# Design review: a nanobody against a plasmid stabilization protein

The target was a plasmid stabilization protein from Alphaproteobacteria.

Target sequence: MNRIVRSALFKRQLLDITASYRERAGTAIALKFVDQIESSIGFIAATPLACAIYTQLEGKDFRKWGLKDFPVSVFFRLDESGTIILEALYAHRMDIGQRLPKDIE

Starting nanobody: EVKLVESGGGLVQPGGSLRLSCAASGSISDIQFMGWYRQTPGKQRDLVADIESSGDIEYGDSVKGRFTISRDNTKNTVYLQMNSLKPEDTAVYYCYGVDDDPQLYWGQGTQVTVSS

This is the structural model for those sequences.
């Protein structure tokens, strides 16, 4: 399995989205969300190149993996050493095209 | 790393009380929210109670008014006070926690049996 590094942005977004699900939809839904995030990270770690390239920023491929039951996607890149860097986590109603380049500067 | 250990289960008569504890190895302040699920044989698990680091609490409908969840940060421990116990409360009670990484942890479970 490839090494996983979580960016500070990814961790903050994950905490914020998890807290939002607990507040809006209750604990049961928040636990399902965290479980699917964990499963998604496991899939990314095992098969990162199976995840579609979402965009290219400054010569780097940013890949995307959408959760099965939530409108949220994990955005990551694979660096030269084979390390997977989880860069961001966005809900689908956000303007990801404008936010991702700004958030990772 | 957070590791969760439950204790306090046992056999009790209907109408009785039990207090469950869940001790986390490591700092409980790193836990975003923590609580209890229960598993009746052959059924899906259901939420019993949850407490967020902010102090916000959620209860399952079937235990509301009878069970109280609380947190003691100085002991890295969450408690579930179970009063007015009924036979339908018989289950394995599992502690869980979501930390700030985040990761989801489950305890090993403790049996609660309510029977005359």
């Amino acid at each position: 399995m490839n090494r996983i590094v979580r960016s500070a942005l990814f961790k903050r977004q994950l905490l914020d989205i998890t807290a939002s699900y607990r507040e809006r939809a209750g604990t049961a839904i928040a636990l399902k969300f965290v479980d699917q995030i964990e499963s998604s990270i496991g899939f990314i770690a095992a098969t990162p190149l199976a995840c579609a390239i979402y965009t290219q920023l400054e010569g780097k491929d940013f890949r995307k993996w959408g959760l099965k039951d939530f409108p949220v996607s994990v955005f990551f890149r694979l660096d030269e050493s084979g390390t997977i860097i989880l860069e961001a986590l966005y809900a689908h109603r956000m303007d990801i095209g404008q936010r991702l380049p700004k958030d990772i500067e | 790393e957070v590791k969760l250990v439950e204790s306090g289960g046992g056999l009790v008569q209907p109408g009785g009380s039990l207090r469950l504890s869940c001790a986390a190895s490591g700092s409980i302040s790193d836990i975003q929210f923590m609580g209890w699920y229960r598993q009746t044989p052959g059924k899906q698990r259901d939420l019993v109670a949850d407490i967020e680091s902010s102090g916000d609490i959620e209860y399952g409908d079937s235990v509301k008014g009878r069970f109280t969840i609380s947190r003691d940060n100085t002991k890295n421990t969450v408690y579930l006070q179970m009063n007015s116990l009924k036979p339908e409360d018989t289950a394995v009670y599992y502690c869980y926690g979501v930390d700030d990484d985040p990761q989801l942890y489950w305890g090993q479970g403790t049996q609660v049996t309510v029977s005359s």

Every structure and binding outcome here was predicted by computation, and none was measured.

## CDR3 and the target surface from R6 to E38

The first mutant was Y96V/D99L (numbered sequentially along the chain). Binder Y96 had rested against target T27 and L31, while D99 only grazed target L15. The pair was predicted to be very harmful, and no reliable complex emerged. Loss of the tyrosine's broad ring was a plausible cause, though the two mutations were not separated.

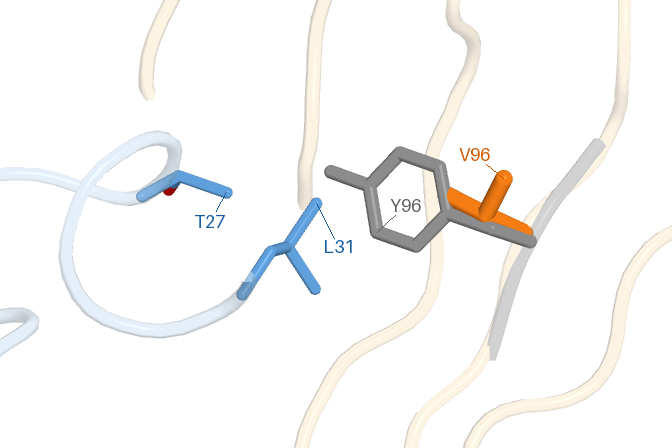
Y96V laid onto the earlier pose near target T27 and L31, with the old side chain gray, the new one orange and target residues blue. Each close-up shows one of several predicted models, with close polar atoms joined by dashes; the text follows the consensus of the predictions, so the two can differ.

L104F replaced a leucine whose backbone hydrogen-bonded to target E38. Predicted affinity was far lower, and the nanobody could not be placed with confidence. Phenylalanine offers the same backbone groups, so the bulk or rigidity of its ring was the likelier problem.

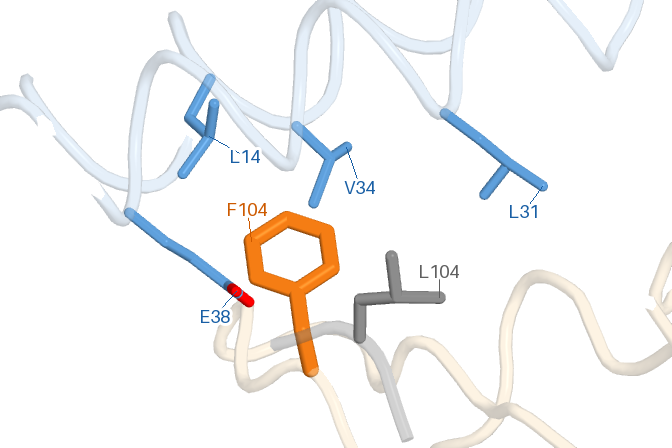
L104F with target L14, L31, V34 and E38.

D101E lengthened an acidic side chain that formed a salt bridge with target K11. It was predicted to be harmless, but brought no gain and was not kept. E101 paired with target R6 instead, while binder P102 gained contact with target V34 and binder F33 lost target T27. These exchanges may have roughly cancelled.

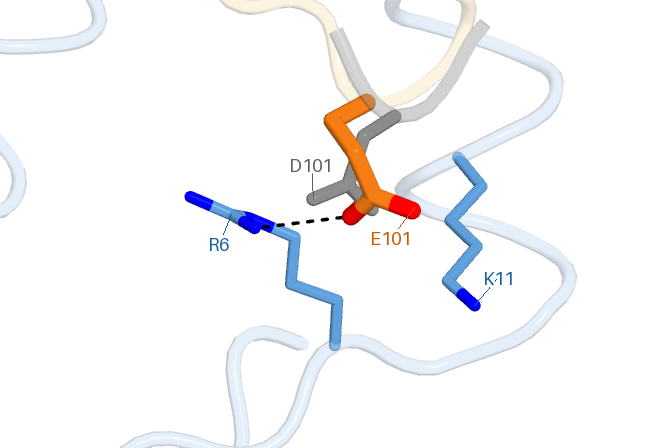
D101E with target R6 and K11.

## CDR2 and target R22

D50L replaced an aspartate that formed a salt bridge with target R22 and lay against T27. The mutation was predicted to diminish binding sharply, leaving no dependable binding mode. Leucine has a similar shape but no charge, which suggested that the arginine needed a polar partner here.

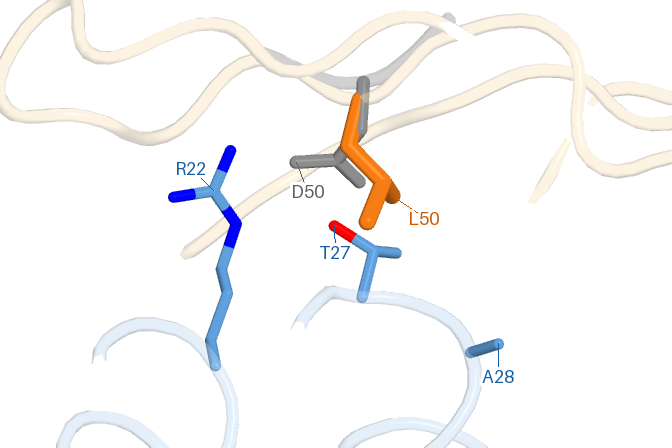
D50L laid onto the earlier pose, with target R22, T27 and A28.

D50F/L104I changed that same aspartate along with the leucine bonded through its backbone to target E38. Predicted affinity was again far lower, and the complex was uncertain. Losing the D50 salt bridge could have been enough, so little was learned about isoleucine at 104.

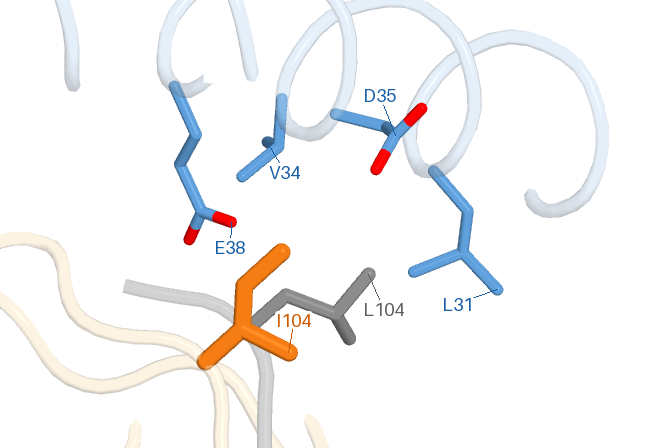
L104I laid onto the earlier pose, with target L31, V34, D35 and E38.

E52A trimmed a glutamate that both leaned on target R22 and formed a salt bridge with it. This was predicted to be helpful, and the mutant became the working design. A52 hardly reached R22, and two other links disappeared: binder Q32's hydrogen bond to the target L15 backbone and binder D101's salt bridge to target K11. The contacts therefore did not explain the gain. Possibly binder D50, E52 and D56 had crowded too much negative charge around one arginine.

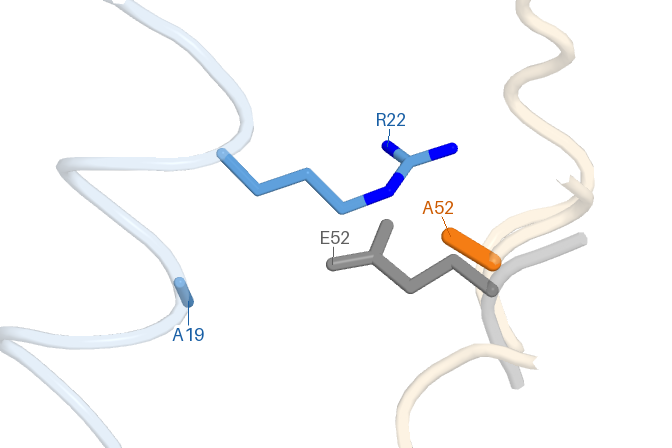
E52A with target A19 and R22.

## CDR3 near target R6, L31 and D35

L104F was tried again, now alongside E52A, where the leucine still made its backbone bond to target E38. It was predicted to be harmful, and gave no trustworthy pose. The ring seemed to fit poorly in either background.

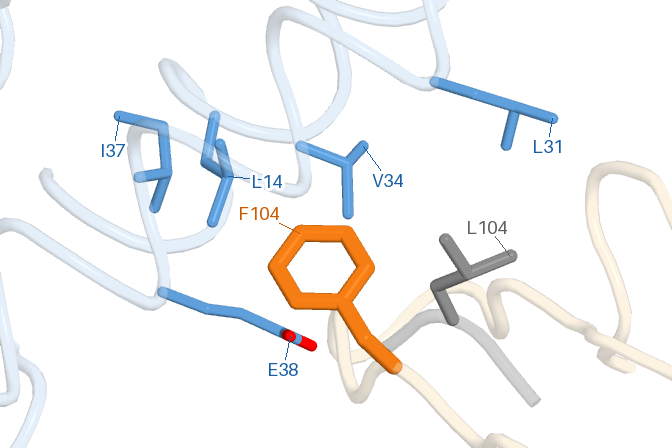
L104F with target L14, L31, V34, I37 and E38.

L104K put a flexible, positive side chain at the same E38-bonded position. Predicted affinity was about unchanged, and the working design kept its leucine. K104 lay along target L31 and formed a salt bridge with D35, while binder D101 gained a backbone hydrogen bond and a salt bridge to target R6. The new ion pairs may only have repaid the cost of stripping water from their charges.

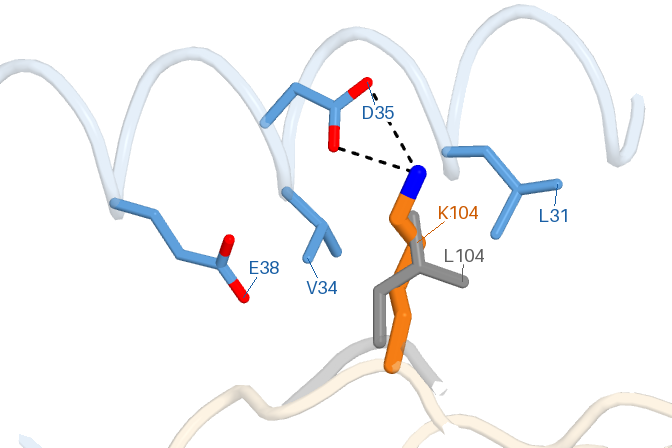
L104K with target L31, V34, D35 and E38.

D101M/L104R altered that leucine and an aspartate that now only skimmed target R6, K11 and L14. The pair was predicted to diminish binding. Yet M101 met target R6, R104 kept the E38 bond while adding contact with target L31 and a salt bridge to D35, and binder P102 reached target T18. These contacts did not account for the loss, and neither mutation could be blamed alone.

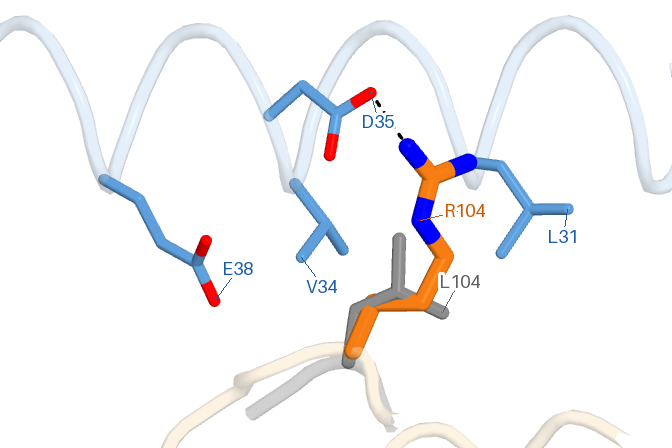
L104R with target L31, V34, D35 and E38.

I57S/D101I changed two lightly engaged residues, I57 near target R22 and D101 near target R6, K11 and L14. The mutant was predicted to be harmless and was not adopted. I101 lay against target R6 and bonded to it through the backbone, and binder V98 and P102 reached target V34 and I37, respectively. Binder E58 lost its hydrogen bond to the target T27 backbone, perhaps offsetting those additions.

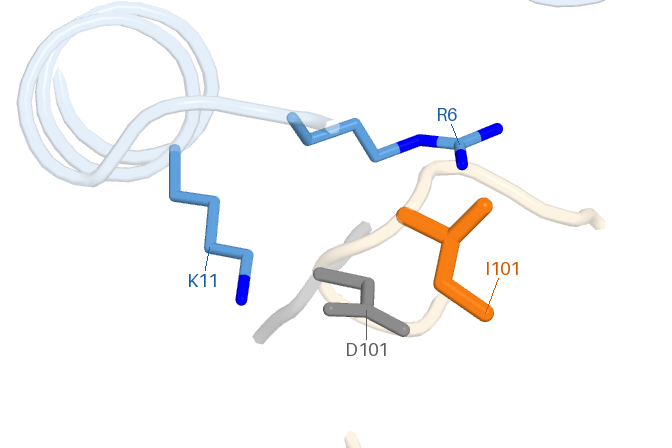
D101I with target R6 and K11.

Y96R/L104G replaced the tyrosine covering target T27 and L31 and the leucine bonded to target E38. Predicted affinity was much lower, with no credible docked arrangement. A charge beside the nonpolar L31, or a loop loosened by glycine, could have been responsible. Both mutants lacking Y96 had fared badly, although each carried a second mutation.

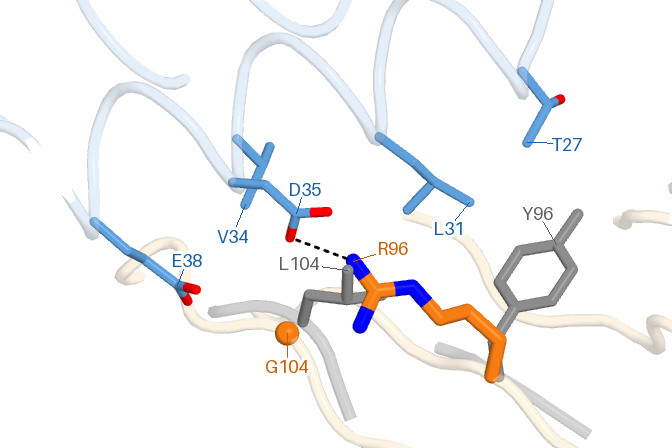
Y96R/L104G with target T27, L31, V34, D35 and E38.

## The loops around target L15 to T27

E58L/Q103F replaced a glutamate hydrogen-bonded to the backbone and side chain of target T27, and a glutamine that brushed target R6, V34 and E38. Predicted affinity hardly moved, and the working design stood. L58 touched target R22 and F103 touched target E38. Binder Q32 reached target T18, and binder Y37 gained contact with target T27 and a hydrogen bond to the A28 backbone, while binder D50 lost T27. The new contacts apparently made up for the old.

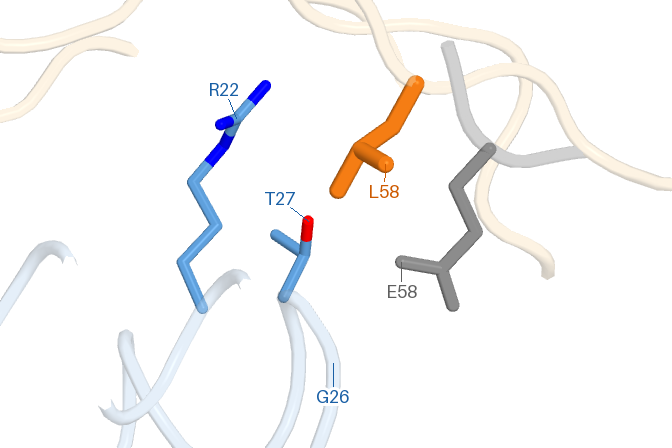
E58L with target R22, G26 and T27.

A52L enlarged the alanine that scarcely met target R22. It was predicted to be harmless, and alanine was retained. L52 rested on R22, binder V98 met target V34, and binder D100 formed a salt bridge with target K11. In exchange, binder Y37 lost target L31, binder Y96 lost target T27, and binder E58 lost its bond to the T27 backbone. Tolerance of leucine suggested that E52A had helped by removing charge more than by making room.

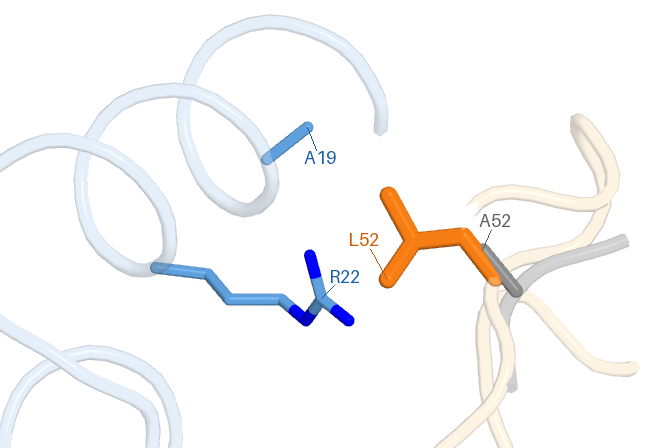
A52L with target A19 and R22, the old binder laid onto the new pose.

Q32V/A52Q changed that alanine together with a CDR1 glutamine resting on target L15. Predicted affinity was lower. V32 made only glancing contact with L15, although Q52 reached target R22, binder D101 regained its salt bridge to target K11, and binder P102 met L15. The shorter reach at 32 may have been the cost, but a penalty from Q52 could not be excluded.

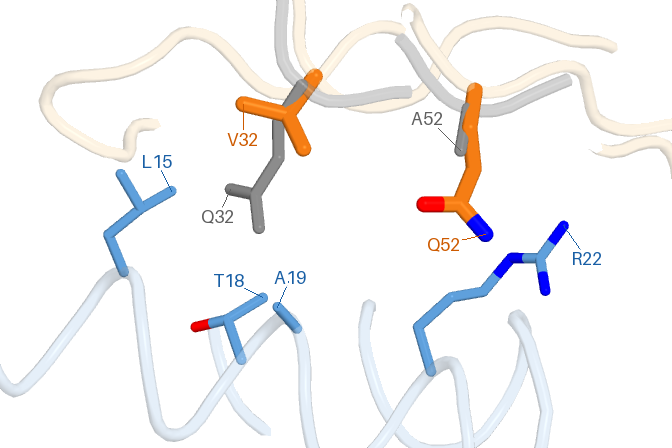
Q32V/A52Q with target L15, T18, A19 and R22.

## The CDR3 tip and target L14

D101Q removed the charge from the aspartate at the fringe of target R6, K11 and L14. It was predicted to be harmless and was not carried forward. Q101 only grazed R6 and L14, while binder Q32 recovered its hydrogen bond to the target L15 backbone. An acid at 101 appeared dispensable.

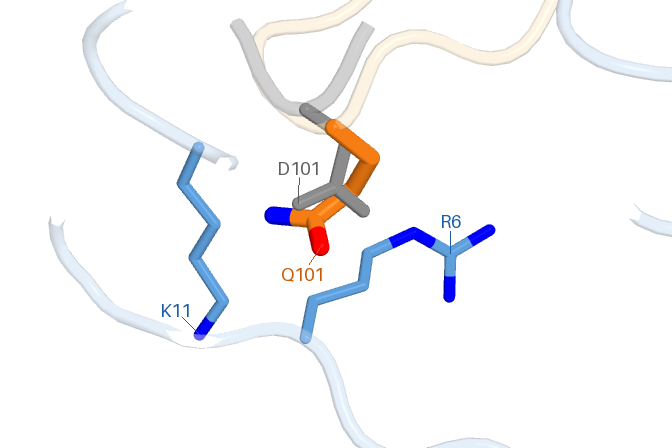
D101Q with target R6 and K11.

P102V replaced a proline that sat against target L14. It was predicted to boost binding greatly, and joined E52A in the working design. V102 nestled among target L14, L15, T18 and V34. Binder D101 gained a backbone hydrogen bond to target R6, while binder L104 lost its bond to target E38. The branched side chain probably filled this largely nonpolar patch more fully, and removing proline's constraint may have let the loop settle.

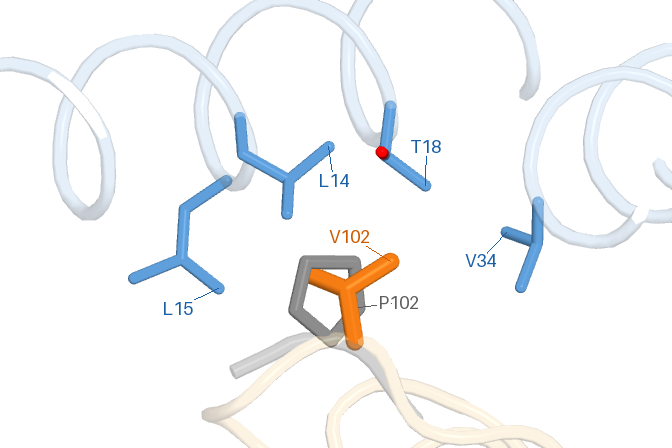
P102V with target L14, L15, T18 and V34.

## The target arginines R22 and R6

D56S/Q103F changed an aspartate that held target R22 by a salt bridge and a backbone hydrogen bond, and a glutamine just within reach of target R6 and E38. Predicted affinity was higher, and both mutations were kept. S56 preserved the backbone bond and replaced the salt bridge with a hydrogen bond, while F103 lay against R6. Binder Q32 also bonded to the target A19 backbone, and binder A52 closed on R22. Less acidic crowding or an aromatic face against arginine could have helped, but neither mutation was tested alone, and Q103F had brought no net gain with E58L.

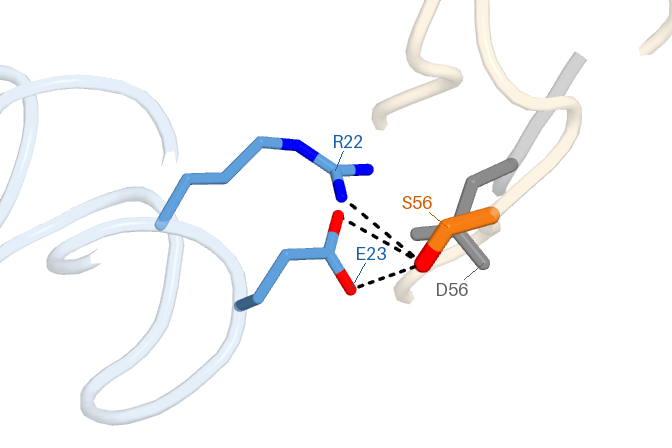
D56S with target R22 and E23.

## The interface as a whole

The best design was E52A/D56S/P102V/Q103F. Its predicted affinity was far higher than that of the starting nanobody, and its interface was modelled with confidence.

Final nanobody: EVKLVESGGGLVQPGGSLRLSCAASGSISDIQFMGWYRQTPGKQRDLVADIASSGSIEYGDSVKGRFTISRDNTKNTVYLQMNSLKPEDTAVYYCYGVDDDVFLYWGQGTQVTVSS

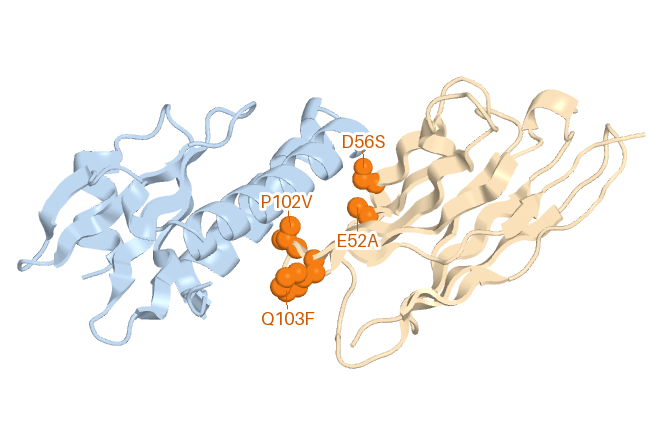
The final complex, with the target pale blue, the binder pale orange and side chains that differ from the start as orange spheres.

The predictions favored a binder that covered the target's nonpolar helical surface. The clearest gain came from a compact, branched hydrophobic residue at binder position 102, against target L14, T18 and V34. Binder F33, Y37, Y96 and L104 surrounded target L31, while binder L47 and E58 met target T27 and binder Q32 reached target L15 and A19. Around target R22, the favored arrangement was an acid at binder position 50, a nonpolar residue at 52 and, less certainly, a small hydrogen-bonding residue at 56. Target R6 was met by the ring of binder F103 and the backbone of position 101, where several side chains were tolerated.

The predictions argued against a hydrophobic replacement for binder D50, against phenylalanine at 104 and, on the evidence of double mutants only, against giving up Y96 or shortening Q32. Extra salt bridges did not reliably raise predicted affinity, which responded better to close nonpolar packing and fewer acids around target R22, provided binder D50 stayed.